# A helical minibinder against an archaeal M67 family peptidase

The starting design is a 92-residue helical minibinder that lays three of its helices against an M67 family peptidase from a Nitrososphaeria archaeon. The target sequence may represent a single domain of that protein. All structures and binding effects described here come from computational prediction, not from experiment.

Target sequence: MIRIPRRLLDEMLNHLIRAYPEEGCGLLVGRVVDGVRVVERVVPMRNAFNGTRRTRYSIDPLEYMAVEREEAQRGRIVIGVFHSHPDYPAIPSAYDLEHAFPGFTYVIASVSGNEVRGIAAWRLDGVLRRFEQEPMEIVEEGTGLSSRS

Starting binder sequence: MSDAEEALRAAEEYLEELARQFDKIPDDDEAGAEEQKMQFALGFWLLLRDKGDPEKARRRFEELVPDGNSLLNRYARAAMREVLDELRRRNQ

Structure prediction before any mutation:
């Protein structure tokens, strides 16, 4: 299960909408608490894909490394990646499958213009080499003692 | 299996899959090879982070991505070097 506060979900989706008609992407940062992946920060990233970015994305590994090291100083880890499918369903593509890291949750949003048509979380089953949909829980703002990001 | 052992296994599986996919890239597809180089850099960083020792990580990377005659071998080595160089710069 992945759990994301509404405010962070909105931050993620706004970044993906702004990237349209290209695939937007970024990192989901937080921690694992009792087997639940808890998102505590959304880190927008530039799409570094060398080719058409309408149907593919890439994250620069040195930029990834920088984020991971900085967040580790605050006790957080990268728990996943988010990206958009411009005008396509929120379902992993064959390319997504071939390039997936088994340790991450992949949140995919279907974006058309300024609308989000769908959103789903996925994890790679390394043995079967297929994505399995992961339950996603949205936590409404103001339910905790601290809402600082 | 511990969280650290699970993360290490995931990094190793990722690198093995990248190596297999690279063998499918045509020799004259430089853009495809360059994209895979970026993914090898990510895979090596994750391996290094979980091994905690650059020399151990390098040796394991070379086991998972065998020395061949290939563009794969040059790009994979360049990717590893880029990560090690960046780590050195940030530790200064």
């Amino acid at each position: 299960m992945i759990r994301i506060p509404r405010r962070l979900l909105d931050e993620m989706l706004n970044h993906l909408i702004r990237a349209y008609p290209e695939e937007g992407c970024g990192l989901l940062v937080g921690r694992v608490v009792d087997g639940v992946r808890v998102v505590e920060r959304v880190v927008p990233m530039r799409n570094a894909f060398n080719g058409t970015r309408r149907t593919r994305y890439s994250i620069d590994p040195l930029e990834y490394m920088a984020v991971e090291r900085e967040e580790a100083q605050r006790g957080r880890i990268v728990i996943g990646v988010f990206h958009s499918h411009p005008d396509y369903p929120a379902i992993p593509s064959a390319y997504d499958l071939e390039h997936a890291f088994p340790g991450f949750t992949y949140v995919i949003a279907s974006v058309s213009g300024n609308e989000v048509r769908g959103i789903a979380a996925w994890r790679l089953d390394g043995v079967l080499r297929r994505f399995e949909q992961e339950p996603m829980e949205i936590v409404e703002e103001g339910t905790g003692l601290s809402s600082r990001s | 299996m511990s969280d650290a052992e699970e993360a290490l296994r995931a990094a190793e599986e990722y690198l093995e899959e990248l190596a297999r996919q690279f063998d499918k890239i045509p020799d004259d597809d430089e853009a495809g090879a360059e994209e895979q180089k970026m993914q090898f850099a990510l895979g090596f960083w994750l391996l290094l982070r979980d091994k905690g020792d650059p020399e151990k990580a390098r040796r394991r990377f070379e086991e998972l991505v065998p020395d061949g005659n290939s563009l794969l071998n040059r790009y994979a080595r360049a990717a590893m070097r880029e990560v090690l160089d960046e780590l050195r710069r940030r530790n200064q």

Binder helix 2 runs through the middle of the interface, from target Phe49, Ser58 and His99 to the target helix bearing Pro61, Tyr64, Met65 and Glu68. Binder helix 4 meets the same target helix, while helix 1 lies against target Glu98, Ala100, Phe101 and Arg129. Each mutant is compared with the baseline, the best design up to that point.

## Helix 2 against target Tyr64 and Glu68

R49Q replaces binder Arg49, which rests against target Glu68 and forms a salt bridge with it. The mutant is predicted to bind far less tightly than the baseline. It yields no reliable bound structure, so the cause can only be inferred: glutamine is shorter and neutral, and cannot supply the positive charge that complements Glu68.

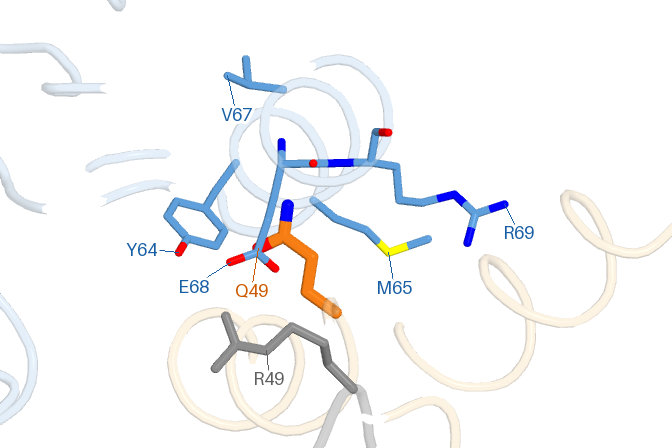
The R49Q mutant overlaid on the baseline pose near target Tyr64, Glu68 and Arg69, with the old side chain in gray, the new one in orange and target residues in blue. Only one of the repeated predictions is pictured each time, with dashes for its possible hydrogen bonds; the text follows the consensus of the predictions, so the two can differ.

L42V shortens binder Leu42, which lies against the ring of target Tyr64. This likely makes the design a much looser binder, and its placement on the target becomes uncertain. Valine remains hydrophobic but probably lacks the reach to cover the ring.

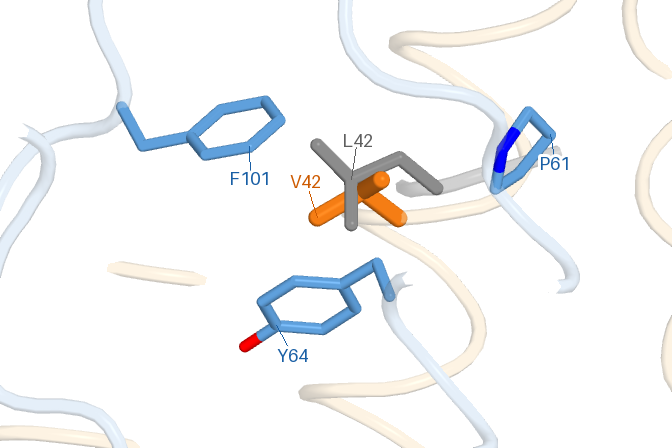
L42V with target Pro61, Tyr64 and Phe101.

L42P puts proline at the same Tyr64 contact. Binding is expected to be far looser than for the baseline, again without a dependable model of the complex. Proline also lacks leucine's reach, and its missing backbone amide hydrogen may additionally disturb helix 2.

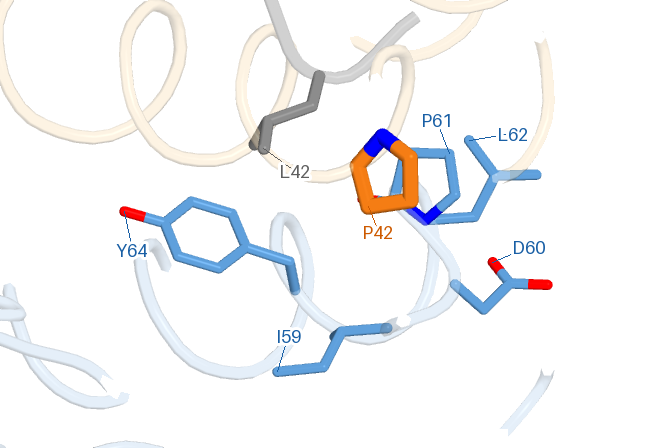
The L42P mutant overlaid on the baseline pose near target Pro61, Leu62 and Tyr64.

## Helices 1 and 4 and the center between them

Y14M changes binder Tyr14, whose ring sits against target Ala100 and Phe101. Overall, the mutant is computed to bind much more weakly, with no trustworthy docking arrangement. A flexible methionine may be a poor substitute for a broad, rigid ring on this nonpolar loop surface.

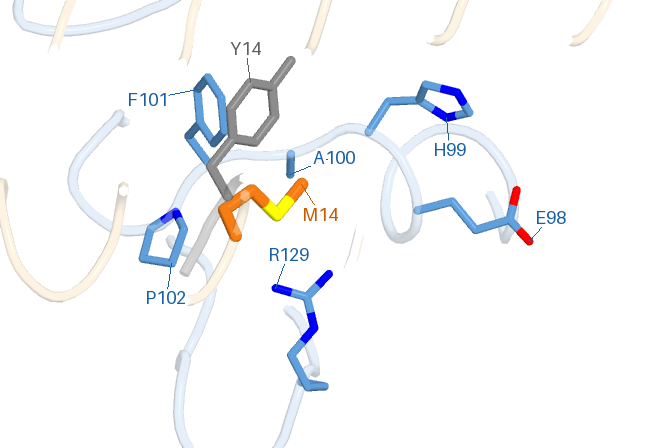
Y14M with target His99, Ala100, Phe101 and Arg129.

V83Y enlarges binder Val83 in helix 4, which only grazes target Leu62 and Met65. The predicted effect is a large reduction in binding, and the complex is no longer modelled with confidence. Light contact need not mean spare room: tyrosine may crowd the target or the binder's own helices.

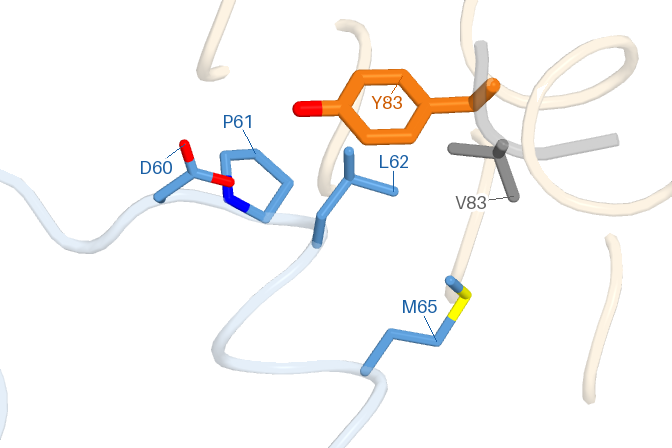
V83Y with target Pro61, Leu62 and Met65.

L42A trims the leucine facing target Tyr64 to a methyl group. The mutant is predicted to bind far less tightly than the baseline, and no clear binding mode emerges. As with valine and proline, lost nonpolar contact at the center is the likely explanation.

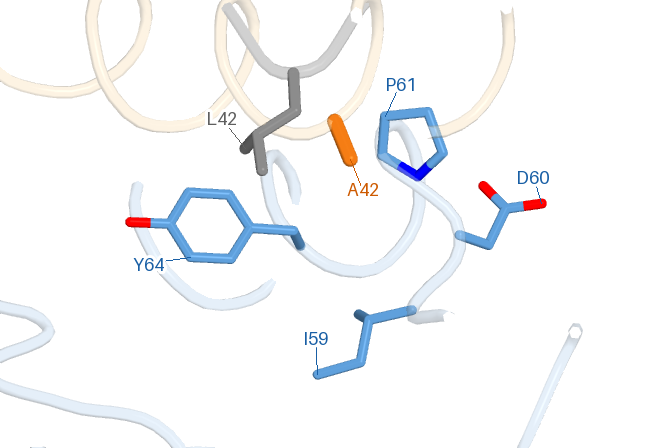
The L42A mutant overlaid on the baseline pose near target Pro61 and Tyr64.

A10R replaces binder Ala10, which sits against target Phe101. The mutation likely gives a much looser binder, whose position on the target is unresolved. Alanine lets helix 1 approach the ring closely, whereas a long, charged arginine probably cannot fit the same space.

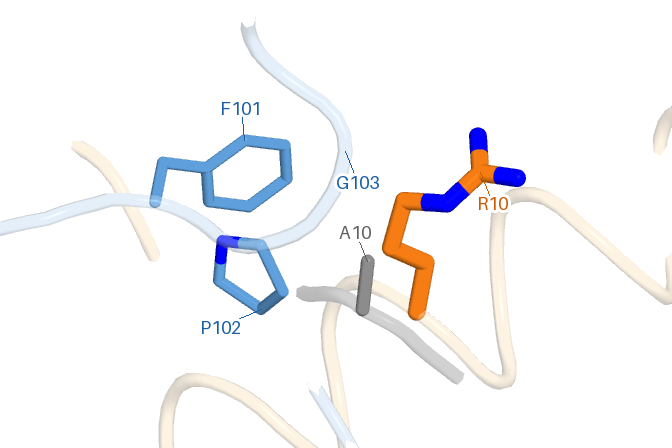
A10R with target Phe101, Pro102 and Gly103.

V83Q introduces an amide where binder Val83 brushes target Leu62 and Met65. The prediction points to far looser binding than for the baseline and offers no credible complex. Glutamine and tyrosine are both longer and more polar than valine, suggesting that this site prefers a compact hydrophobic residue.

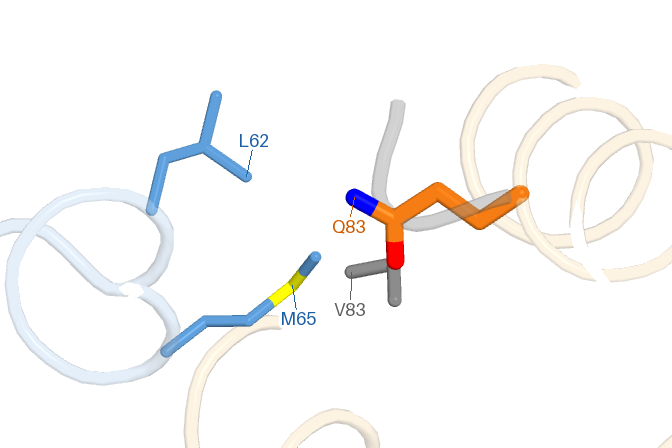
The V83Q mutant overlaid on the baseline pose near target Leu62 and Met65.

E86D removes a methylene from binder Glu86, which leans on target Leu62 and Met65. On the whole, the mutant is expected to bind much more weakly, and it cannot be placed reliably. Charge is unchanged, so length or aspartate's poorer helix propensity may be responsible. Glutamate can lay its aliphatic stem on nonpolar neighbors while holding its carboxylate farther away.

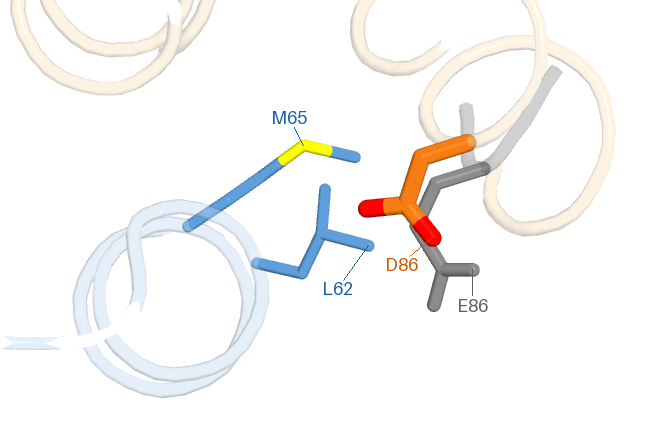
The E86D mutant overlaid on the baseline pose near target Leu62 and Met65.

## Helix 2 near target Pro61 and His99

Q39Y replaces binder Gln39, which contacts target His99 and hydrogen bonds to it. The predicted effect is stronger binding, and the mutant becomes the baseline. Tyr39 stays against His99 and hydrogen bonds to target Tyr95 instead. Binder Tyr14 gains a hydrogen bond to the His99 backbone, while binder Glu35 trades its bond to target Ser58 for one to Tyr95 and a salt bridge with target Arg56. The aromatic ring may offer His99 a better packing surface, although the neighboring adjustments could also contribute.

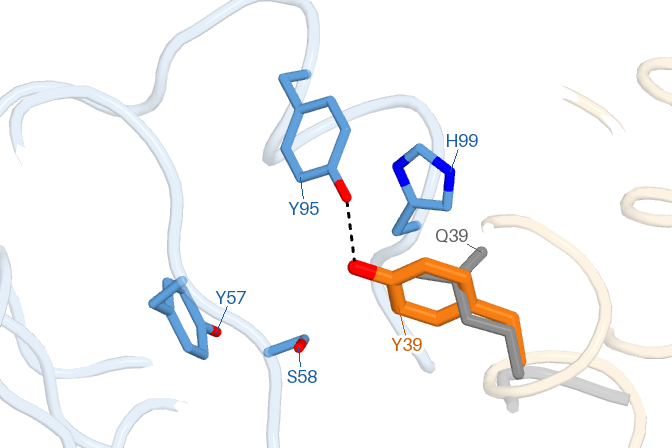
Q39Y with target Tyr57, Ser58, Tyr95 and His99.

M38R, made on the Q39Y background, replaces binder Met38, which touches target Asp60 and Pro61. The mutant is predicted to bind far more tightly and is carried forward as the baseline. Arg38 keeps the Pro61 contact, extends to target Ala48, and hydrogen bonds to the Ala48 backbone and to Ser58. Binder Glu35 returns to Ser58, giving up Arg56 and Tyr95, and binder Leu87 settles against target Met65. Arginine probably suits the site because its stem preserves methionine's nonpolar contact while its tip donates hydrogen bonds to the target loops.

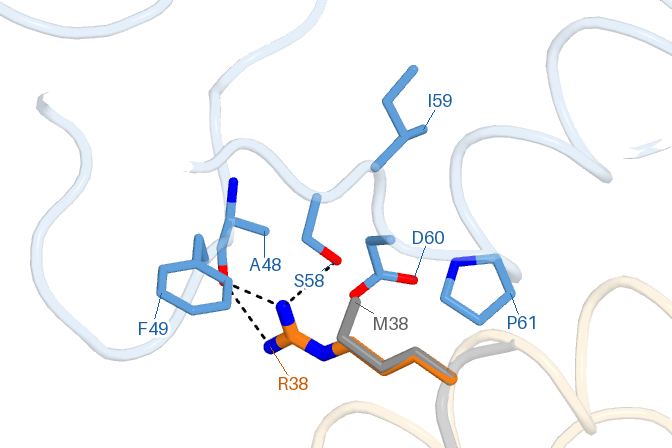
M38R with target Ala48, Ser58, Asp60 and Pro61.

L42G removes the side chain that meets target Tyr64, now in the double mutant. This likely makes the binder far looser than the baseline, and no well-defined complex is obtained. Glycine would leave a gap beside the ring and make the helix more flexible. The improvements at positions 38 and 39 apparently cannot compensate.

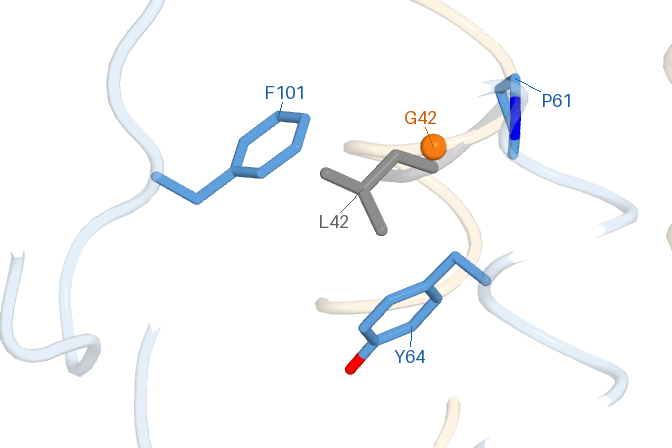
L42G with target Pro61, Tyr64 and Phe101.

## The start of helix 1 and the loop-facing end of helix 2

E6R reverses the charge of binder Glu6, which has no persistent contact with the target. Predicted binding is about the same as that of the baseline, which is retained. Arg6 likewise stays clear of the target, which probably explains why its charge matters little.

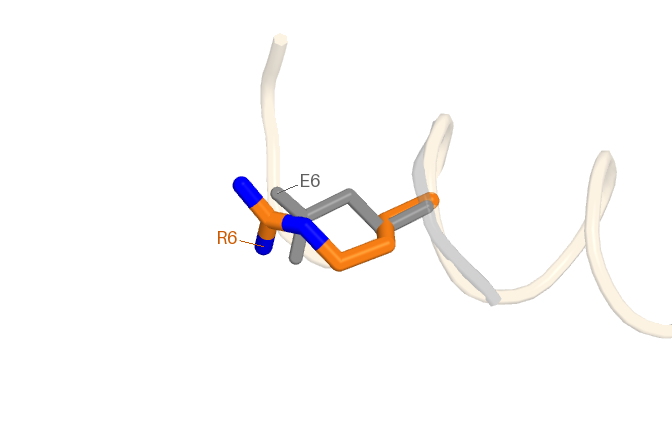
E6R, with no target residue near enough to be drawn.

E35N shortens and neutralizes binder Glu35, which lies against target Phe49 and hydrogen bonds to Ser58. Overall, the mutant is computed to bind much more weakly. Asn35 still touches Phe49 but now contacts target Asn50 and bonds to its backbone, and both it and binder Arg38 lack the Ser58 bond. Binder Arg90 leaves target Ala66 and approaches the like-charged target Arg69. Binder Tyr39 gains a bond to the target Tyr57 backbone and binder Leu46 meets Tyr64, but these gains apparently do not offset the disrupted network around Ser58.

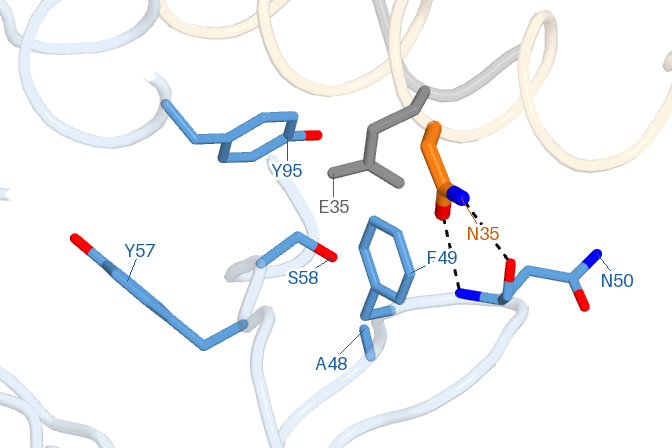
E35N with target Phe49, Asn50, Tyr57 and Ser58.

Y39E places a carboxylate where binder Tyr39 rests against target His99. The predicted result is a large drop in binding. Glu39 touches and hydrogen bonds to His99, much as the original glutamine does. Binder Gln21 gains a bond to the target Glu98 backbone and binder Leu46 contacts Tyr64, but binder Tyr14 and Gln36 lose their bonds to His99. Taken together, the variants suggest that an aromatic ring serves here better than a direct hydrogen bond to His99. A negative charge near target Glu98 may add a further cost.

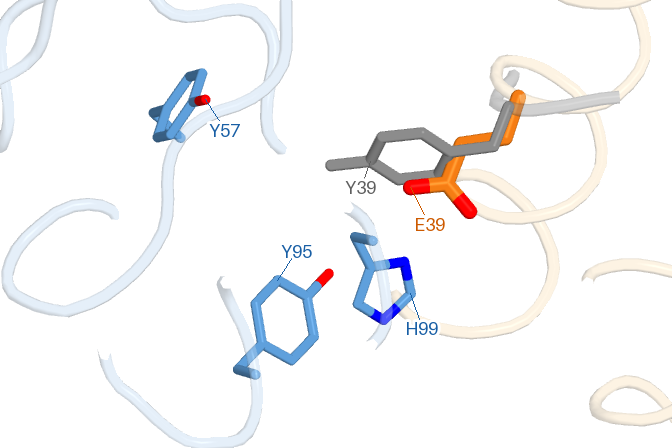
Y39E with target Tyr57, Tyr95 and His99.

## The complete interface

The best design carries Q39Y and M38R. It is predicted to bind far more strongly than the starting design, and its interface is modelled with confidence.

Final binder sequence: MSDAEEALRAAEEYLEELARQFDKIPDDDEAGAEEQKRYFALGFWLLLRDKGDPEKARRRFEELVPDGNSLLNRYARAAMREVLDELRRRNQ

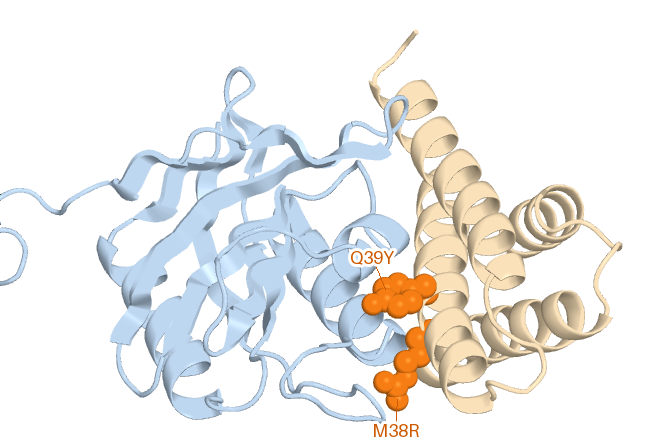
The final complex, with the target in pale blue, the binder in pale orange and the side chains that differ from the start as orange spheres.

The predictions favor a nonpolar center with polar anchors at either end of helix 2. Binder Leu42 covers target Tyr64, alongside the untested Trp45, and Arg49 supplies a positive charge for target Glu68. At the other end, the preferred residues are a long hydrogen-bond donor at position 38 for target Ala48 and Ser58, a glutamate at 35 that also reaches Ser58, and an aromatic ring at 39 against target His99. That ring's bond to target Tyr95 is absent from the final model, so packing appears to be its more durable role.

On the flanks, target Phe101 is best met by a small residue at binder position 10 and an aromatic one at 14. Target Leu62 and Met65 favor a compact hydrophobic residue at 83 and the full length of glutamate at 86. The predictions argue against shortening positions 35, 42 or 86, neutralizing 49, removing the rings at 14 or 39, and putting longer, more polar side chains at 10 or 83. Position 6, away from the target, tolerates charge reversal without a predicted gain.